Designing a nanobody against an endonuclease/exonuclease/phosphatase

The target is an endonuclease/exonuclease/phosphatase: MSDFTVMSFNLRYPAMDGHPVAERLPVAAELISAAHPHLIGTQEGELDQLEKLIELLPDEYIWLGEGHSGGNAGEFTAIICDSSRFEVETVDISWLSETPETVASESWGVSHARTLTTVDFTDLESGRRLRLLNTHLDHKSERARLESAKIMAETIAEVAVPCVITGDFNVATGAPVYEYFTSELGLTDTAVAAPGEDIGTFHRYRGPKAGEPRIDWILTTKGLETVSTRIDTFNVDGTYPSDHFPVEATLRWADDVVA

The starting nanobody, numbered sequentially rather than by an antibody scheme: QVQLQESGGGLVQAGGSLRLSCTTSGFGRSVYVMSWFRQAPGEEREFVGAIIWLGSSTDYADSVKGRFTISRDNAKNTFYLQMNSLKTEDTAVYYCAKGSRLTRWRREESYDYWGQGTQVTVSS

Modelled complex:
Amino acid sequence: MSDFTVMSFNLRYPAMDGHPVAERLPVAAELISAAHPHLIGTQEGELDQLEKLIELLPDEYIWLGEGHSGGNAGEFTAIICDSSRFEVETVDISWLSETPETVASESWGVSHARTLTTVDFTDLESGRRLRLLNTHLDHKSERARLESAKIMAETIAEVAVPCVITGDFNVATGAPVYEYFTSELGLTDTAVAAPGEDIGTFHRYRGPKAGEPRIDWILTTKGLETVSTRIDTFNVDGTYPSDHFPVEATLRWADDVVA
Amino acid sequence: QVQLQESGGGLVQAGGSLRLSCTTSGFGRSVYVMSWFRQAPGEEREFVGAIIWLGSSTDYADSVKGRFTISRDNAKNTFYLQMNSLKTEDTAVYYCAKGSRLTRWRREESYDYWGQGTQVTVSS
């Protein structure tokens, strides 16, 4: 069977907010192990947090990324993947700015440097290729979010293979950047194609609440069918792994039936 | 504690072949870049080639493309530089390096750890 699962997961950085990483990271690892995603776009994780997380995951998971301050420094838009299903082909890490090749560069009034992690994968089961884009858009500047989306559009346009986009976009569906992706670029919002729970993704450790906005999305280009989606509310006795819920989409190669 | 150890250097005639090895200590399950650099006497260290560890992407300097091949053995934590059709200008100390930067592979500053180097001498 060639279905695969993608997750977007804002891990919440090691904040001094009463929810220490040491308590919530085992919960994050349990969630991931139970969901068994093949590709994970993460946001906000720092190096030590990511290294500890991978050690708690099944052996097939590997990870990659660069911190927003360059190298190992700052918050990562890191990718975790099941290496028994997907092989890393190429990696690009760029800064969402007017000078994407310049480490830690900022433009458009952002709160801090923002990265785009782009990986080309081969699906080892089918031999098919996809491009994954993972990011964390700025929370303050609408202009920064829109300009960042234009950079991402160029990255999508570079390839003919299907793309999957994961991220924390910091705005609700219906915002200008969402309309840019879904209406102007024609990307599929997986949660619209195969709706799941009607709850928000930013729960601030308070748990699920109906009618709250989704600010974490998984979007796809043509060539992938959305089989199902889920907002994963897993917790252990009220201990949540993050102040965001992970978003999951199970995808299928759209032309598997062509002989 | 990262340890990188090159081996396989030596004397070889022009037109010959040599295979260098770089053994790494266990680096876990992160994807990182491994590379070969070389330095001839009196010259700056120059990029030879790189590979993504736990991936398949490679890059080579124009001067060695088509003659040198990087490969890896994940079980042995070892990566290799197969050098064919060697020329006298390939004479240098060859270094392996490991870096967390997944871009800018040709730059020395992208690499955090370096081996001690192994001498390759190509005679005419």

All structures and binding outcomes described here are computed predictions, not measurements.

1. What does Leu54→Ile do in the binder's CDR2 loop? Result: it is predicted to diminish binding, and the starting design remains the parent sequence. Leu54 rests against target Ile62, whereas the variant cannot be placed reliably on the target. The two side chains are equal in size, so branching closer to the backbone may be the difficulty.

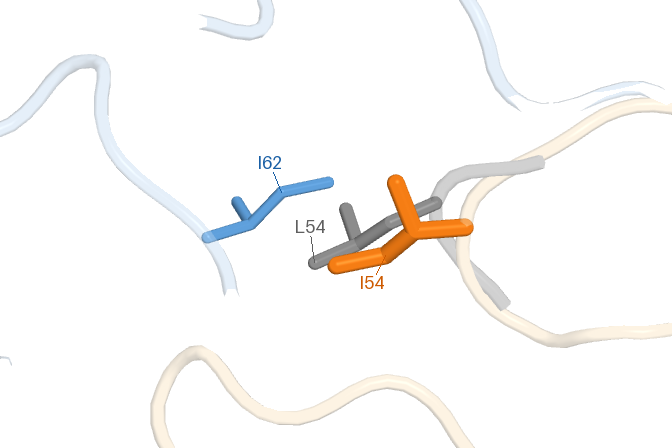
Leu54→Ile beside target Ile62, with the old side chain gray, the new one orange and the target blue. The close-ups each come from a single predicted structure, whose polar contacts are dashed; the text counts only contacts that most of the models share.

2. How does Ser30→Gly/Val31→Leu/Leu102→Val fare? Result: it comes out far behind in the prediction and is dropped. In CDR1, Ser30 lies against target Trp63, while Val31 bonds to that residue's backbone and touches target Leu64. In CDR3, Leu102 covers a nonpolar target patch of Leu64, Gly65, Val91 and Ile93. The variant has no dependable structure, and no single change can be blamed.

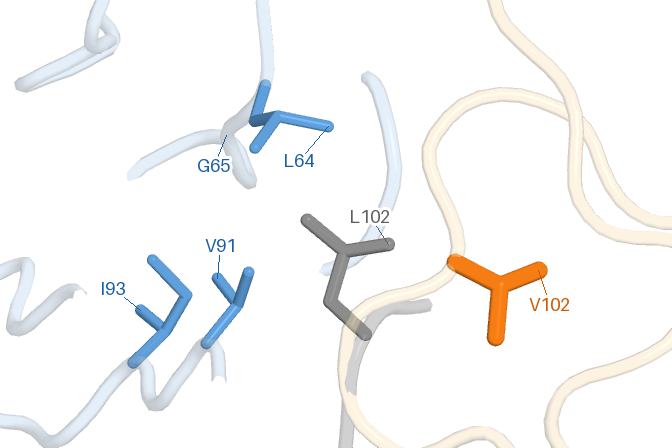
Leu102→Val with target Leu64, Gly65, Val91 and Ile93.

3. What follows from Ile52→Leu/Leu102→Ser? Result: the predicted effect is positive, and this becomes the parent sequence. Both old side chains press on target Val91, which their replacements only graze. Binder Ser57 also trades one hydrogen bond to the backbone of target Glu89 for another. These contacts do not explain the gain.

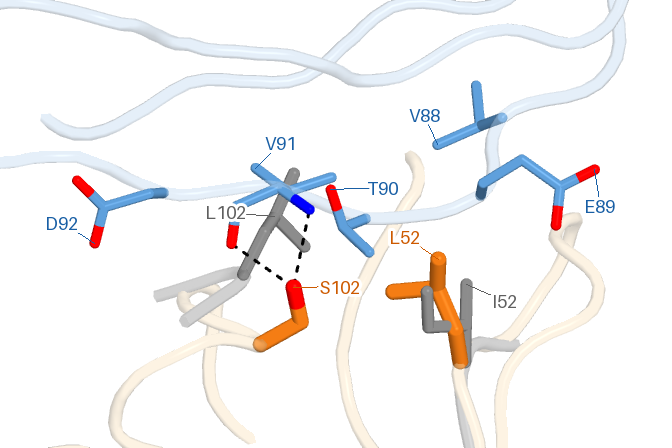
Ile52→Leu/Leu102→Ser along target Val88 to Asp92, with the old binder overlaid on the new pose.

4. Does Ser30→Val make a difference? Result: it is predicted to boost binding and is carried forward. Both residues sit against target Trp63, but nonpolar valine probably suits the broad aromatic ring better than a hydroxyl does.

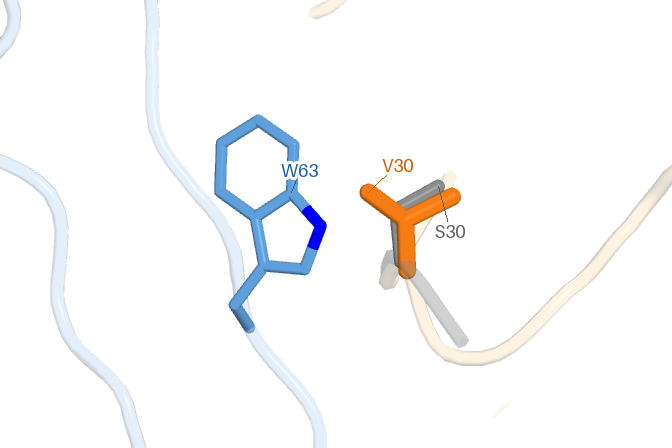
Ser30→Val beside target Trp63.

5. What about three aromatic residues, Val30→Trp/Leu54→Trp/Ser57→Tyr? Result: the predicted effect is strongly negative, so the parent sequence stays. The original residues meet target Trp63, Ile62 and the Glu89 backbone, respectively. No convincing complex emerges with the rings, perhaps because at least one is too bulky.

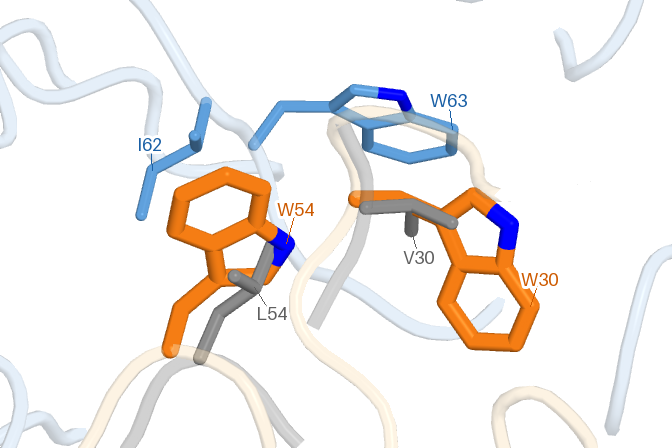
Val30→Trp/Leu54→Trp with target Ile62 and Trp63.

6. How does the binder respond to Arg29→Trp/Val31→Trp/Gly55→Phe? Result: predicted binding diminishes sharply, and the changes are discarded. Arg29 forms a salt bridge with target Asp59 and hydrogen bonds to the nearby target backbone, a network tryptophan could hardly reproduce. Val31 adjoins target Leu64, and Gly55 skims target Val88. The variant's placement is uncertain, leaving both lost bonds and crowding as possible causes.

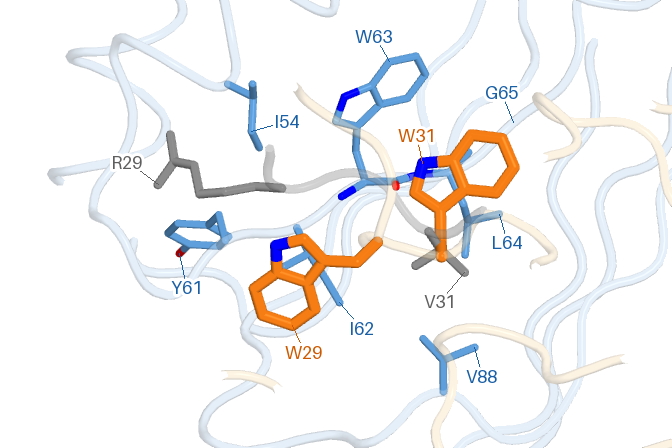
Arg29→Trp/Val31→Trp overlaid on the earlier pose, near target Ile54, Tyr61 to Gly65, and Val88.

7. What does Ser56→Arg do? Result: it comes out far behind in the prediction and is not kept. Ser56 pairs its backbone with that of target Val88 and hydrogen bonds to target Glu89. Arginine would seem to suit this acidic neighbour, yet the variant finds no reliable binding position, and the contacts do not say why.

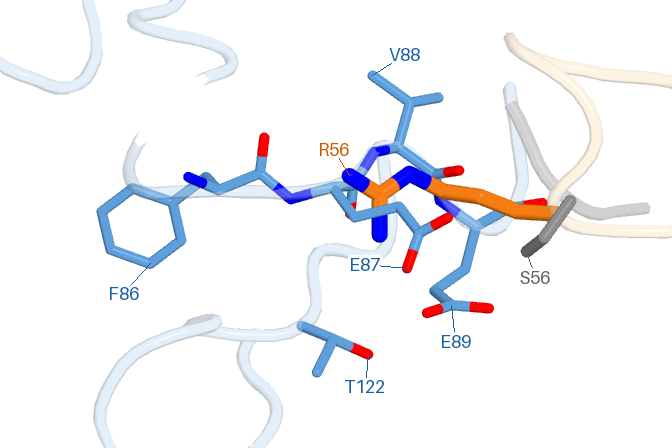
Ser56→Arg overlaid on the earlier pose, near target Phe86 to Glu89 and Thr122.

8. What happens with Leu54→Asn/Ser56→Arg/Arg107→Leu? Result: this variant comes out ahead in the prediction and becomes the parent sequence. Asn54 gives up leucine's contact with target Ile62 and hydrogen bonds to target Glu87 and the Val88 backbone, while binder Trp53 settles against Ile62 and Val88. Arg56 replaces serine's bonds by lying along target Glu87 and Glu89, with a salt bridge to the latter. Position 107 makes no lasting contact before or after. Since Arg56 alone is unfavourable, it seems to need its companions, most plausibly nearby Asn54, although no variant isolates that change.

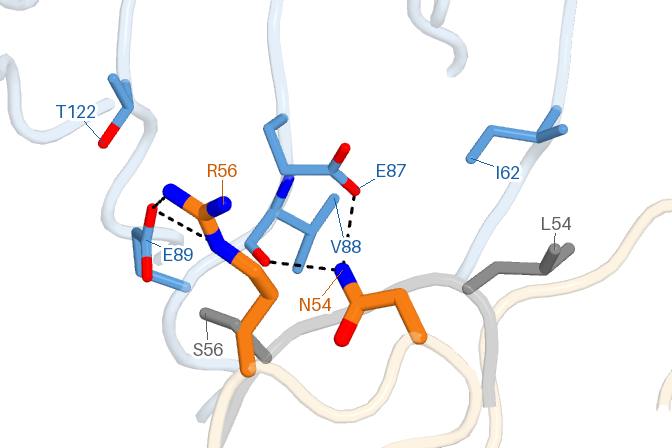
Leu54→Asn/Ser56→Arg with target Ile62, Glu87, Val88 and Glu89.

9. Where does Arg29→Trp/Ser100→Phe lead? Result: it is predicted to diminish binding greatly and is set aside. The changes remove the side chains that bond to target Asp59 and Glu66, and no trustworthy complex remains. Both variants containing Trp29 fare badly, suggesting that the arginine matters, though neither changes it alone.

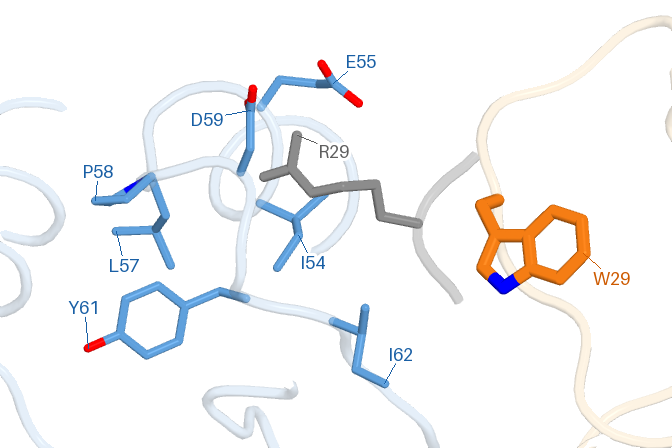
Arg29→Trp overlaid on the earlier pose, near target Ile54, Leu57, Asp59, Tyr61 and Ile62.

10. Does Asp112→His in CDR3 matter? Result: the predicted effect is large and negative, so Asp112 stays. It only brushes target Gly71, yet the histidine variant has no well-defined position on the target. So faint a contact cannot explain the loss; loop shape or charge might.

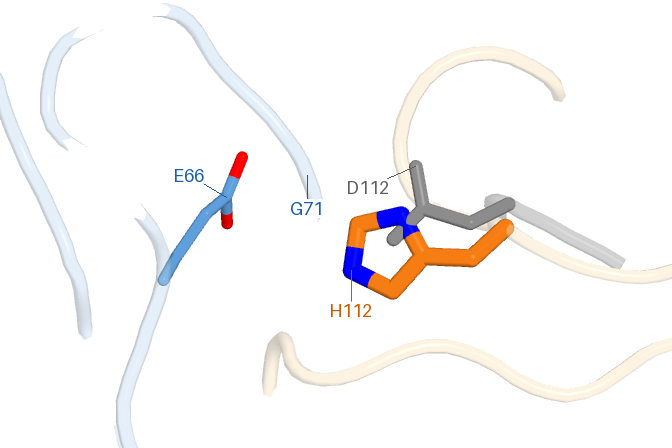
Asp112→His overlaid on the earlier pose, near target Glu66 and Gly71.

11. How does Asn54→Ile/Ser102→Leu/Leu107→Arg compare? Result: it falls far behind in the prediction and is dropped. Leu102 regains the nonpolar patch in place of the hydrogen bonds that Ser102 now makes to the backbone of target Val91. Ile54 loses asparagine's bonds to target Glu87 and Val88, binder Trp53 loses its packing, and position 107 still has no stable partner. The CDR2 losses offer the likeliest explanation.

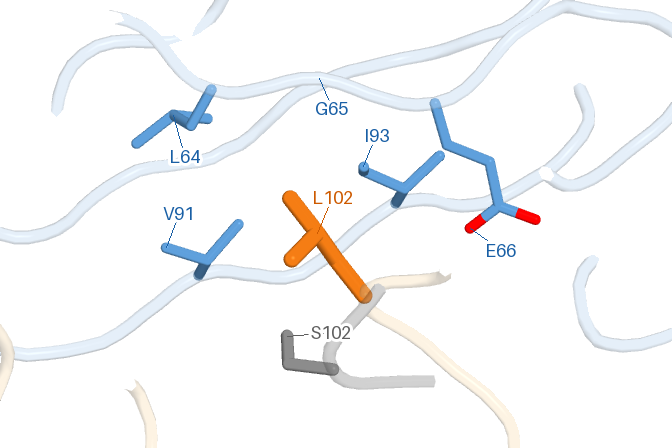
Ser102→Leu near target Leu64, Gly65, Val91 and Ile93, with the old binder overlaid on the new pose.

12. What is the effect of Arg56→Asp/Ser100→Asn/Arg104→Gly? Result: predicted binding diminishes steeply, and the parent sequence stands. Asp56 forfeits the salt bridge to target Glu89 and puts a negative charge beside target Glu87. Asn100 loses the hydrogen bond to target Glu66. Gly104 gives up a salt bridge to target Asp92, along with contacts to target Ile93 and Glu101. Together, the changes probably spoil the match to this acidic surface.

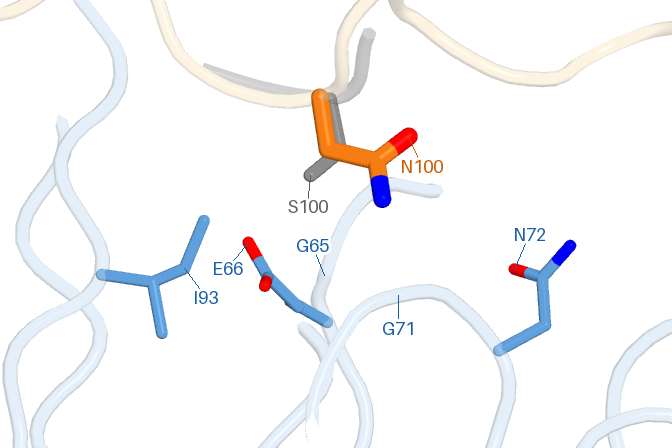
Ser100→Asn with target Gly65, Glu66, Gly71, Asn72 and Ile93.

13. What about adding a positive charge through Ser102→Arg? Result: the predicted effect is strongly negative, and serine is retained. Arginine reaches target Glu101 for a salt bridge, but the bonds to the backbone of target Val91 disappear and the binder shifts. The new charge pair apparently cannot repay that disturbance.

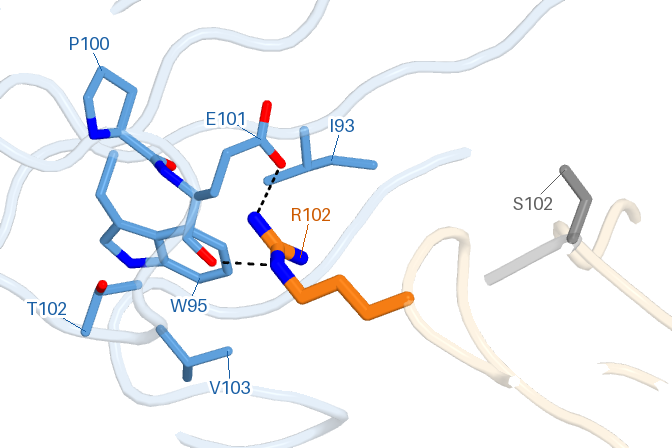
Ser102→Arg near target Ile93, Trp95 and Glu101, with the old binder overlaid on the new pose.

14. How does Ser100→Thr/Ser102→Leu turn out? Result: it comes out about level in the prediction, and the parent sequence is kept. Hydrogen bonds to target Glu66 and Val91 are lost, while Leu102 nestles against target Leu64 and Val91 and binder Arg56 adds a salt bridge to target Glu87. Gains and losses may cancel. This also suggests that Leu102 is not the main trouble in variant 11.

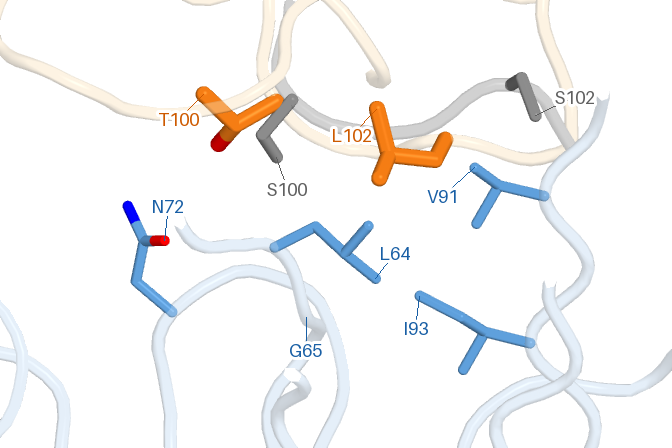
Ser100→Thr/Ser102→Leu near target Leu64, Gly65, Asn72 and Val91, with the old binder overlaid on the new pose.

15. What comes of Arg101→Ile/Thr103→Tyr? Result: it is predicted to diminish binding greatly and is not adopted. Ile101 exchanges a salt bridge with target Glu66 for packing against target Gly65 and Val91. Tyr103 loses threonine's hydrogen bond to target Asp92 but reaches the target backbone at Pro100 and Glu101. Further bonds appear elsewhere, so the lost ones may be worth more than their replacements.

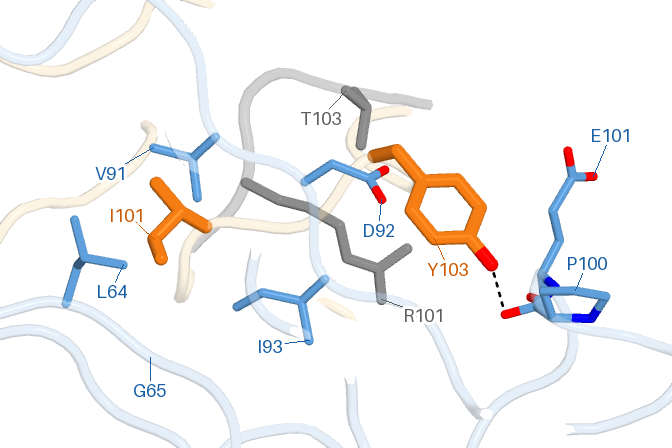
Arg101→Ile/Thr103→Tyr with target Gly65, Val91, Asp92, Ile93, Pro100 and Glu101.

The best design is variant 8, which comes out far ahead of the start in the prediction and has a confidently modelled interface. It carries Ser30→Val/Ile52→Leu/Leu54→Asn/Ser56→Arg/Leu102→Ser/Arg107→Leu.

Its sequence: QVQLQESGGGLVQAGGSLRLSCTTSGFGRVVYVMSWFRQAPGEEREFVGAILWNGRSTDYADSVKGRFTISRDNAKNTFYLQMNSLKTEDTAVYYCAKGSRSTRWRLEESYDYWGQGTQVTVSS

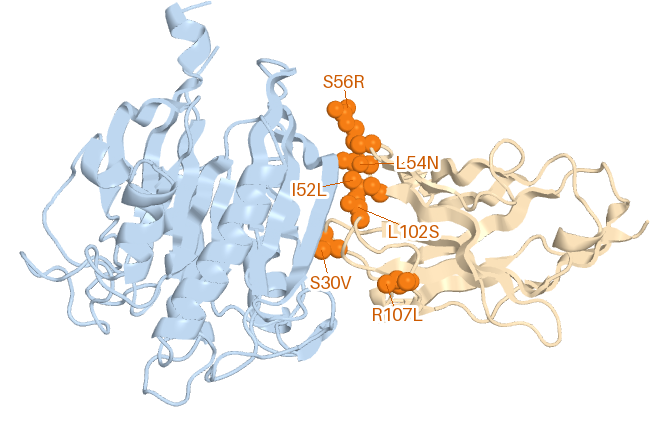
The final complex, with the target pale blue, the binder pale orange and side chains that differ from the start as orange spheres.

Against this target, the predictions favour a binder that bonds to exposed backbone, covers nonpolar strand residues and pairs with the surrounding acids. In CDR1, that means Arg29 at target Asp59 and compact nonpolar side chains at 30 and 31, around target Trp63. In CDR2, they favour Trp53 against target Ile62 and Val88, with Asn54 and Arg56 together facing target Glu87 and Glu89. In CDR3, Ser100 and Arg101 engage target Glu66, while Thr103 and Arg104 engage target Asp92. Serine suits binder position 102, although leucine is tolerated alongside Thr100.

The predictions disfavour combinations that put bulky aromatics in place of these contact residues, or that strip away the interface arginines. They also argue against Ile54, Arg102 or His112 in the binder, and against introducing Arg56 without its accompanying changes.